Designing an antibody against a Mesorhizobium DUF982 protein

The surface covered on this target, a DUF982 domain-containing protein from Mesorhizobium, spans helices, the loop that follows them and the start of the chain. It mixes hydrophobic and charged side chains.

Target sequence: MARHWFYSPVPVSCERAGMCYHVNNVERAAEELLKWTKRGPKWNYAVRICMACLADQMPTQEARKAFESAANEEGMFLTPS

Starting antibody Fv: VH: EVQLVQSGAEVKKPGSSVKVSCKASGGSSFIYLVSWVRQAPGQGLEWMGGIVPIFDITNYAQKFQGRVTITADESTSTAYMELSSLRSEDTAVYYCARMGLGLSGNGTPSWGQGTLVTVSS VL: NFMLTQPHSVSESPGKTVTISCTRSSGNIGDQSVYWYQQRPGSAPTTVIYRNDQRPSGVPDRFSGSIDSSSNSASLTISGLKTEDEADYYCQSVDSENIEYVFGGGTKLTVL

This is the structural model for those sequences.
């Protein structure tokens, strides 16, 4: 099974238990976007880019950038420490 | 394999609206981008817009902003395209196409059979 | 937005090779994937190339795709031409800024 792997993962917090996990492909990013509730401008763009990427129309790094911005908008993006 | 089946041909008068349906068969959910593409007689393919049904997000080509409305009904696996204020130059075959495989990976667009819409006085 | 320009028509004899070009007007052809569609008269389009150079199952290996960054173009090459290859061919890419799907104007292939 071919997934759309990110060059490097995006760290995201888990609301349950406050744990960190990593989103390392476009398929997982789309699943996370589906769960989120703020659904602002960065979320809207990330959904559209991820779907274009899953249709093999866009590079995976563009989806990664968009997802990172959406995670930040949702308050889920974890800065490295 | 997913098949896309579109509603039948329509004849419309200028100034009216048309709503074309596109039903996915084979048990797939609408987690993919569904696009609408039209082709006027003797002309090329023209992308009109699309919807990501599970997110309820639409994206319209600038040319059609304000005249096109794309919707989807997940419970029936059906997408719809409505084009308003019809003109004679809107005479075309309208295709729906399912873009990509979404969360399952590889794929090519699946195309519906097309719906001829004729706009004449 | 950018445009994708194709020749209006091409022709070639059975058994020969034809190449259909698809030139991008701005930005880089390699930044987004290029798809190629075949459309026979009265039929819906079908995909013959995806991801620049990949063939779907059932498409003969005489169909190939390529990218040329120096001319900012994509190409569909059909070798060993058969009469059933007579069709219209469209390239397609995506405008990443607006997430709009962009089609080339189409090329009519005649097999003489």
């Amino acid at each position: 099974m071919a997934r759309h792997w990110f060059y490097s993962p995006v760290p995201v917090s888990c609301e349950r238990a406050g744990m960190c996990y990593h989103v390392n492909n476009v398929e997982r990013a789309a699943e996370e976007l589906l769960k989120w509730t703020k659904r602002g401008p960065k979320w809207n763009y990330a959904v559209r880019i991820c779907m274009a990427c899953l249709a093999d129309q866009m590079p995976t790094q563009e989806a990664r950038k968009a997802f990172e911005s959406a995670a930040n908008e949702e308050g889920m993006f974890l800065t490295p420490s | 394999e997913v098949q896309l089946v579109q509603s039948g041909a329509e004849v419309k008068k200028p100034g009216s609206s048309v709503k074309v349906s596109c039903k996915a068969s084979g048990g797939s959910s609408f987690i993919y981008l569904v696009s609408w593409v039209r082709q006027a007689p003797g002309q090329g393919l023209e992308w009109m817009g699309g919807i990501v049904p599970i997110f309820d997000i639409t994206n319209y080509a600038q040319k059609f902003q304000g005249r096109v409305t794309i919707t989807a009904d997940e419970s029936t696996s059906t997408a719809y395209m409505e084009l308003s204020s019809l003109r004679s130059e809107d005479t075309a075959v309208y295709y729906c196409a399912r873009m990509g495989l979404g969360l399952s990976g590889n794929g090519t667009p699946s195309w519906g059979q097309g719906t001829l819409v004729t706009v004449s006085s | 937005n950018f445009m994708l320009t194709q020749p209006h028509s091409v022709s070639e004899s059975p058994g020969k090779t034809v190449t259909i070009s698809c030139t991008r007007s701005s930005g880089n052809i390699g930044d987004q994937s290029v798809y190629w569609y075949q459309q026979r008269p009265g039929s819906a389009p079908t995909t013959v190339i995806y991801r620049n150079d990949q063939r779907p199952s059932g498409v003969p290996d005489r169909f190939s795709g390529s990218i040329d960054s120096s001319s900012n173009s994509a190409s569909l090459t059909i070798s060993g031409l058969k009469t059933e290859d007579e069709a219209d061919y469209y390239c397609q890419s995506v405008d990443s800024e607006n997430i709009e799907y962009v089609f080339g104007g189409g090329t009519k292939l005649t097999v003489l």

All structures and effects on binding here come from computation, not experiment. Antibody residues are marked HC (heavy chain) or LC (light chain) and numbered sequentially along each chain. Each step makes one mutation in the baseline, the best design so far.

Is LC arginine 51 to aspartate worth synthesizing for tighter binding? No, it is predicted to bind worse, so the start remains the baseline. The mutation reverses a charge in CDR-L2, but neither design can be placed reliably on the target, so contacts offer no explanation.

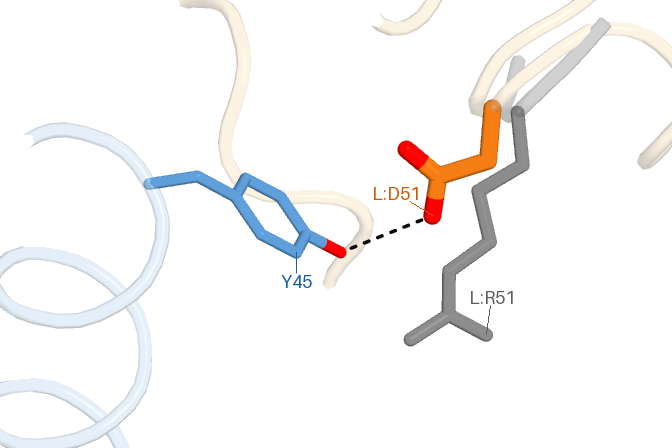
LC arginine 51 to aspartate near target Tyr45, with the old binder laid onto the new pose (old side chain gray, new orange, target blue). The close-ups each come from a single predicted structure, whose polar contacts are dashed; the text counts only contacts that most of the models share.

Does LC serine 93 to histidine at least match the baseline? No, its predicted binding falls short, and serine stays. A ring replaces a small CDR-L3 side chain, but the binding geometry remains uncertain, as does the cause.

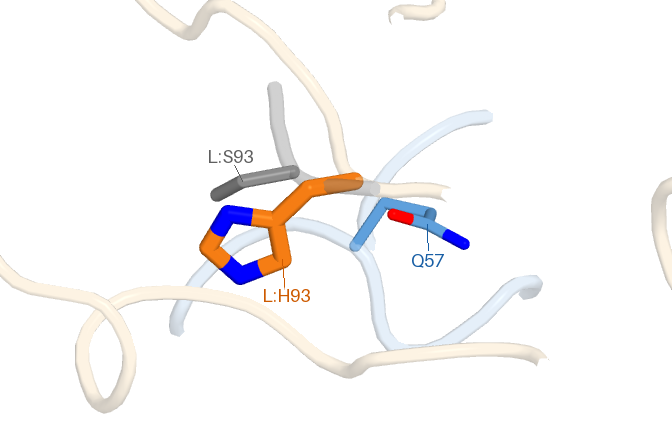
LC serine 93 to histidine, with target Gln57.

Does LC aspartate 31 to isoleucine bind more tightly than the baseline? Yes, by prediction, and it is carried forward. This CDR-L1 position loses its negative charge, and the complex now has a credible arrangement in which the isoleucine grazes target Pro59. So faint a contact hardly explains the gain.

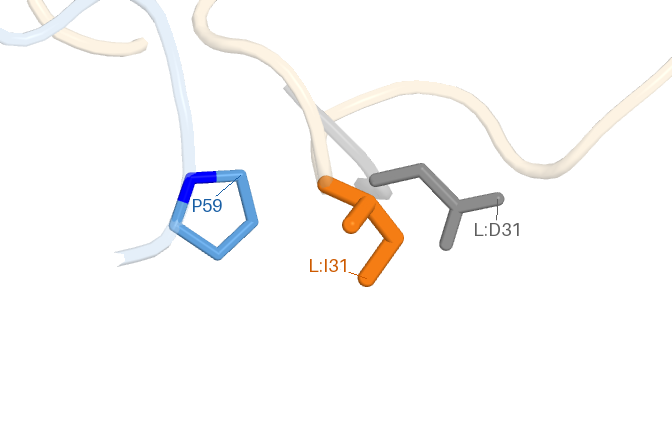
LC aspartate 31 to isoleucine, with target Pro59.

Does HC phenylalanine 30 to arginine strengthen, weaken or preserve binding? It strengthens predicted binding greatly and joins the baseline. The CDR-H1 phenylalanine has no lasting target contact, whereas arginine forms a salt bridge with Glu31 on a target helix. Pairing those opposite charges probably drives the improvement.

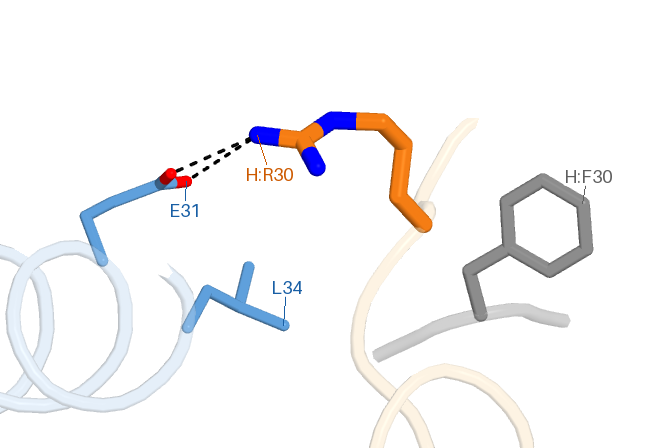
HC phenylalanine 30 to arginine near target Glu31 and Leu34, with the old binder laid onto the new pose.

Does HC valine 52 to histidine leave the target more firmly bound? No, far less firmly in the model, so valine stays. Both CDR-H2 residues rest against target Met51, but HC Arg30 loses its salt bridge and HC Leu101 leaves target Leu54. In this baseline, the larger ring may disturb how the other loops sit.

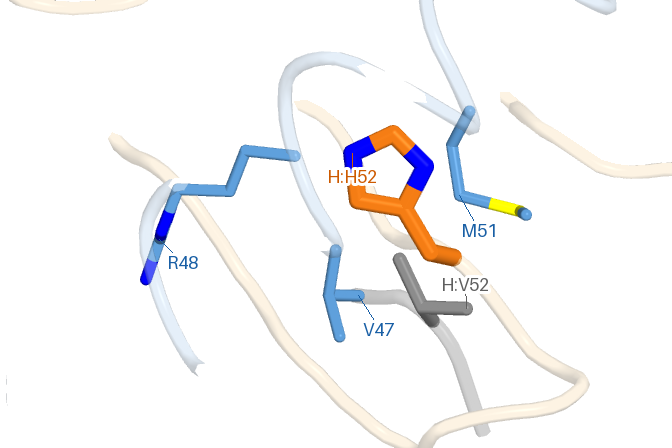
HC valine 52 to histidine, with target Val47, Arg48 and Met51.

Is HC isoleucine 57 to tyrosine worth making for tighter binding? Probably not; predicted binding is about the same, and isoleucine stays. In CDR-H2, isoleucine lies against target Trp43, Asn44, Val47 and Arg48. Tyrosine gives up Trp43 and Asn44 but reaches Met51, apparently an even trade along the target helix.

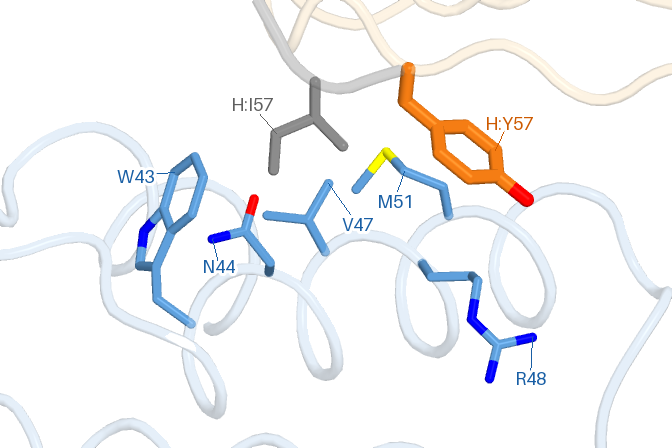
HC isoleucine 57 to tyrosine, with target Trp43, Asn44, Val47, Arg48 and Met51.

Is HC arginine 30 to lysine at least as good as the baseline? Yes, it is predicted to match it, though arginine is retained. Lysine preserves the salt bridge to target Glu31 and also touches target Leu34, suggesting that either long, positive side chain serves.

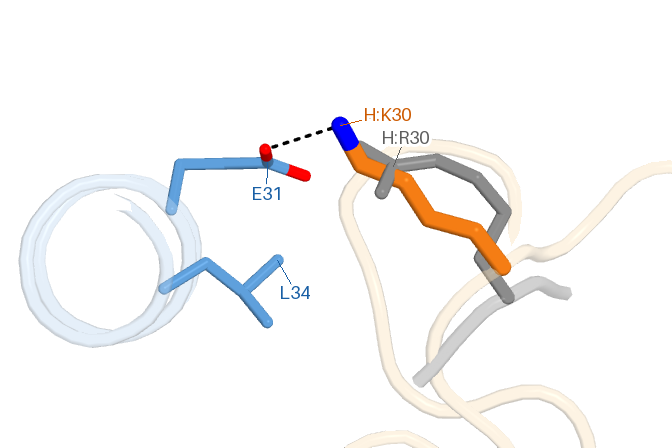
HC arginine 30 to lysine, with target Glu31 and Leu34.

Does HC phenylalanine 55 to glycine tighten binding? No, computed binding is much weaker, and the mutation is dropped. The CDR-H2 ring covers a hydrophobic patch of target Leu33, Leu34, Trp43 and Val47, while glycine makes no stable contact. The HC Arg30 salt bridge also disappears. HC Leu103 gains a backbone hydrogen bond with target Met1 and contact with target Glu31, apparently too little to compensate.

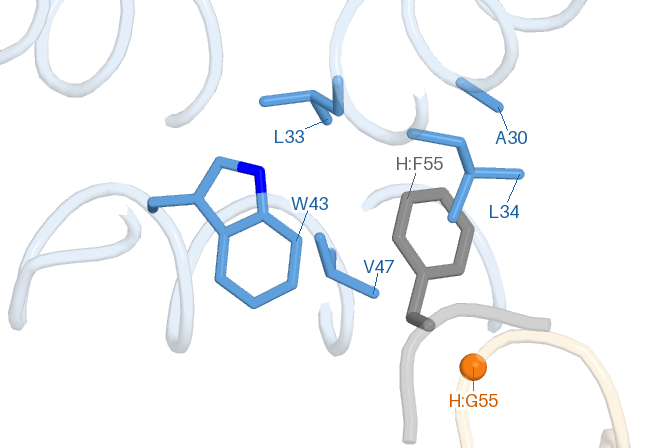
HC phenylalanine 55 to glycine, with target Ala30, Leu33, Leu34, Trp43 and Val47.

What does LC tyrosine 101 to asparagine do to binding? It preserves it, by this prediction, and the baseline stands. The shorter CDR-L3 side chain loses tyrosine's contact with target Gln57, while LC Arg51 comes against target Arg3. The ring's contact seems dispensable.

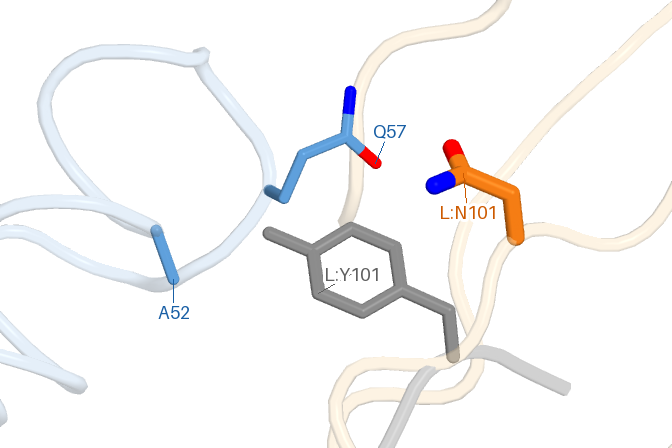
LC tyrosine 101 to asparagine, with target Ala52 and Gln57.

Is the target held more firmly after HC phenylalanine 55 to valine? No, about as firmly in the model, so phenylalanine stays. Valine keeps target Val47, loses the rest of the ring's patch and reaches target Met51 as the antibody shifts. Hydrogen bonds form between HC Leu103 and target Met1, HC Gly105 and target Arg3, and LC Tyr35 and target Asp56. Meanwhile, HC Ile54 leaves target Leu34, and LC Ser33 loses its bond to the target Asp56 backbone. A smaller hydrophobic group seems sufficient when the interface rearranges.

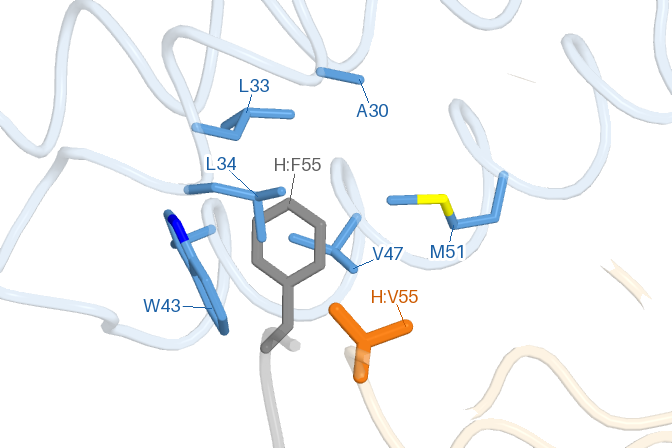
HC phenylalanine 55 to valine, with target Leu33, Leu34, Trp43, Val47 and Met51.

Would HC valine 52 to tyrosine be worth synthesizing for higher affinity? No, it is expected to bind far worse and is set aside. Tyrosine meets target Met51 just as valine does. Its bulk may be hard for this baseline to accommodate, as with histidine, but the contacts reveal no cause.

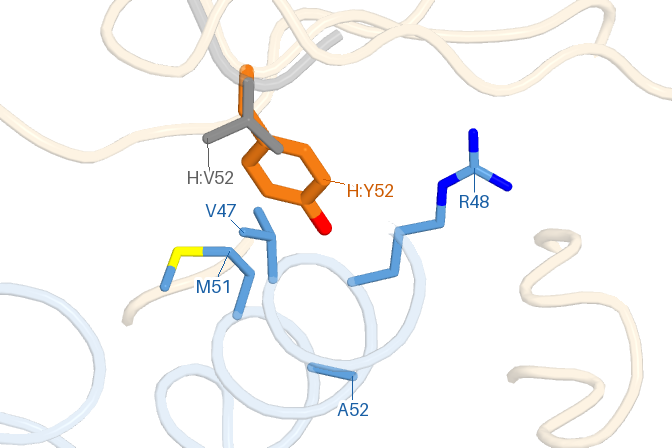
HC valine 52 to tyrosine, with target Val47, Arg48, Met51 and Ala52.

Does LC valine 94 to glycine clear the bar set by the baseline? Yes, it surpasses it in predicted binding and becomes the new baseline. In CDR-L3, valine's packing against target Gln57 gives way to a backbone hydrogen bond with that residue. LC Ser33 gains a backbone bond to it too, while losing a bond to the target Asp56 backbone. HC Asn59 now hydrogen bonds to target Arg48, and LC Arg51 meets target Arg3. Removing the side chain may let the backbone settle against the target's polar loop.

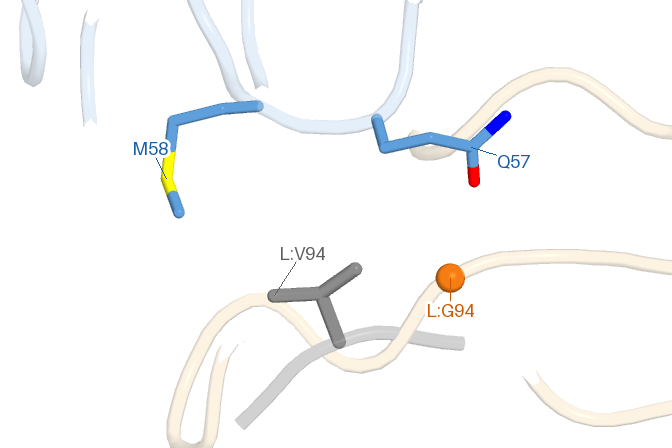
LC valine 94 to glycine, with target Gln57 and Met58.

Does LC tyrosine 101 to glutamine bind more tightly than this baseline? No, about as tightly by prediction, and tyrosine remains. Glutamine only brushes target Gln57, again suggesting that the ring's packing there adds little.

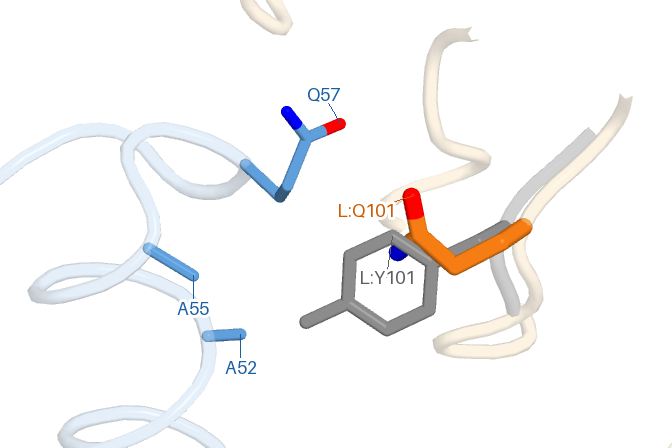
LC tyrosine 101 to glutamine, with target Ala52, Ala55 and Gln57.

Does LC isoleucine 31 to aspartate strengthen, weaken or preserve binding? The reversal preserves computed binding, and isoleucine is kept. By now isoleucine has no persistent target contact, and aspartate merely skims target Asp56, while LC Ile99 loses contact with target Arg48. Isoleucine's earlier advantage seems to depend on the surrounding design.

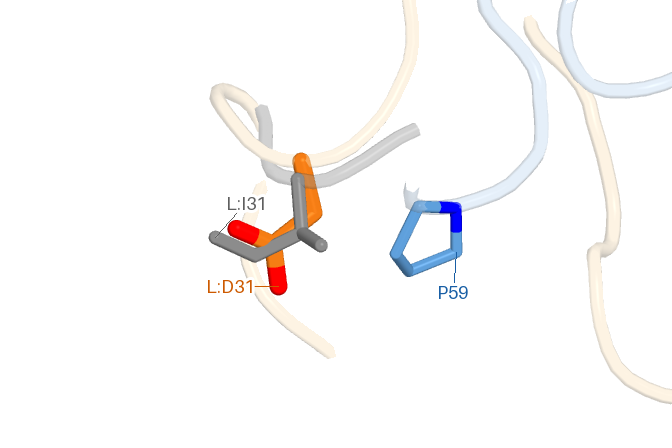
LC isoleucine 31 to aspartate, with target Pro59.

Does HC valine 52 to histidine, made in the present baseline, give a firmer hold? No, the predicted hold is about equal, and valine stays. Contact with target Met51 persists, HC Ile31 gains target Ala30, and HC Leu103 reaches target Arg28 and forms a backbone bond with target Met1. The only sequence difference from the earlier histidine variant is LC Gly94, which may allow a fit that tolerates the ring.

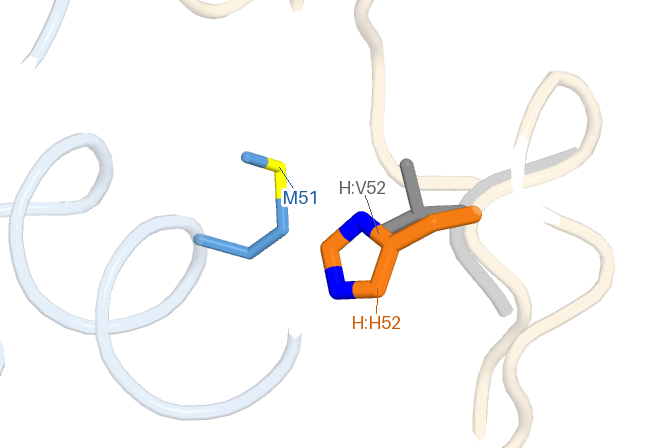
HC valine 52 to histidine, with target Met51.

Is HC leucine 103 to isoleucine worth making to improve binding? Probably not; modelled binding looks unchanged, and leucine remains. The CDR-H3 leucine touches target Ala2 and Glu27. Isoleucine touches target Met1, Glu27 and Arg28 and adds a backbone hydrogen bond with Met1, with no evident net benefit.

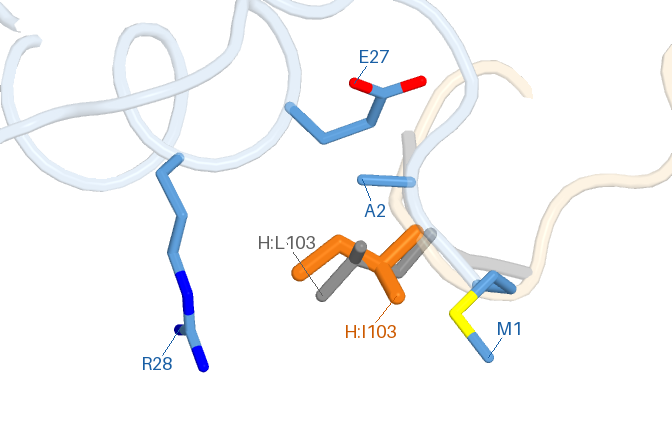
HC leucine 103 to isoleucine, with target Met1, Ala2, Glu27 and Arg28.

Does LC tyrosine 101 to phenylalanine measure up to the baseline? Yes, it is predicted to match it, and the baseline is unchanged. The ring still lies against target Gln57 without its hydroxyl. LC Tyr35 gains a hydrogen bond to target Asp56 while LC Ile99 leaves target Arg48, changes that may offset each other.

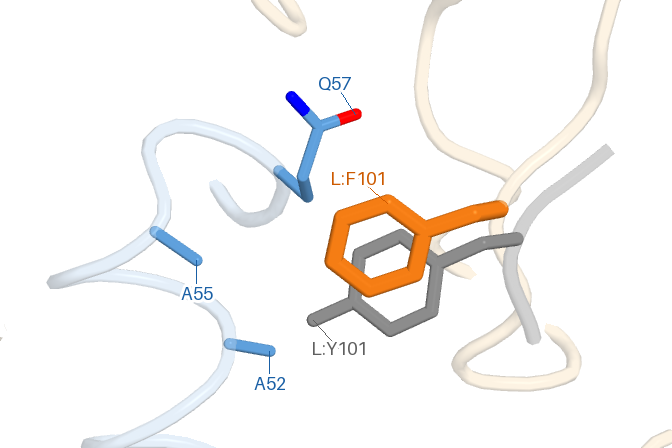
LC tyrosine 101 to phenylalanine, with target Ala52, Ala55 and Gln57.

The best design combines LC aspartate 31 to isoleucine, HC phenylalanine 30 to arginine and LC valine 94 to glycine. It is predicted to bind far better than the start, with a confidently modelled interface.

Final sequence: VH: EVQLVQSGAEVKKPGSSVKVSCKASGGSSRIYLVSWVRQAPGQGLEWMGGIVPIFDITNYAQKFQGRVTITADESTSTAYMELSSLRSEDTAVYYCARMGLGLSGNGTPSWGQGTLVTVSS VL: NFMLTQPHSVSESPGKTVTISCTRSSGNIGIQSVYWYQQRPGSAPTTVIYRNDQRPSGVPDRFSGSIDSSSNSASLTISGLKTEDEADYYCQSGDSENIEYVFGGGTKLTVL

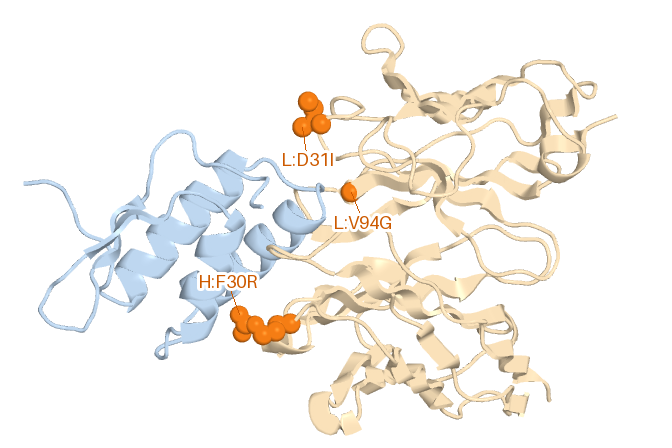
The final complex, with the target pale blue, the binder pale orange and side chains that differ from the start as orange spheres.

Against the target's helices, the predictions favor arginine or lysine at HC 30, opposite target Glu31, and a hydrophobic side chain at HC 55. Phenylalanine there covers target Leu33, Leu34, Trp43, Val47 and Met51, and valine does about as well with a shifted fit. HC Ile31, Val52, Ile54, Ile57, Met99 and Leu101 extend the packing, while HC Thr58 and Asn59 hydrogen bond to target Arg48.

At the target's loop, they favor glycine at LC 94, whose backbone bonds to target Gln57. LC Ser33 also bonds to this loop, and LC Arg51 forms a salt bridge with target Asp56 despite lying near the positive target Arg3. HC 57, HC 103 and LC 101 tolerate the replacements tried, as does LC 31 in the final design. The predictions argue against glycine at HC 55 and, at least in the starting design, aspartate at LC 51 or histidine at LC 93. Valine is the safer choice at HC 52, where both rings are costly before LC Gly94 is present and histidine only breaks even afterward.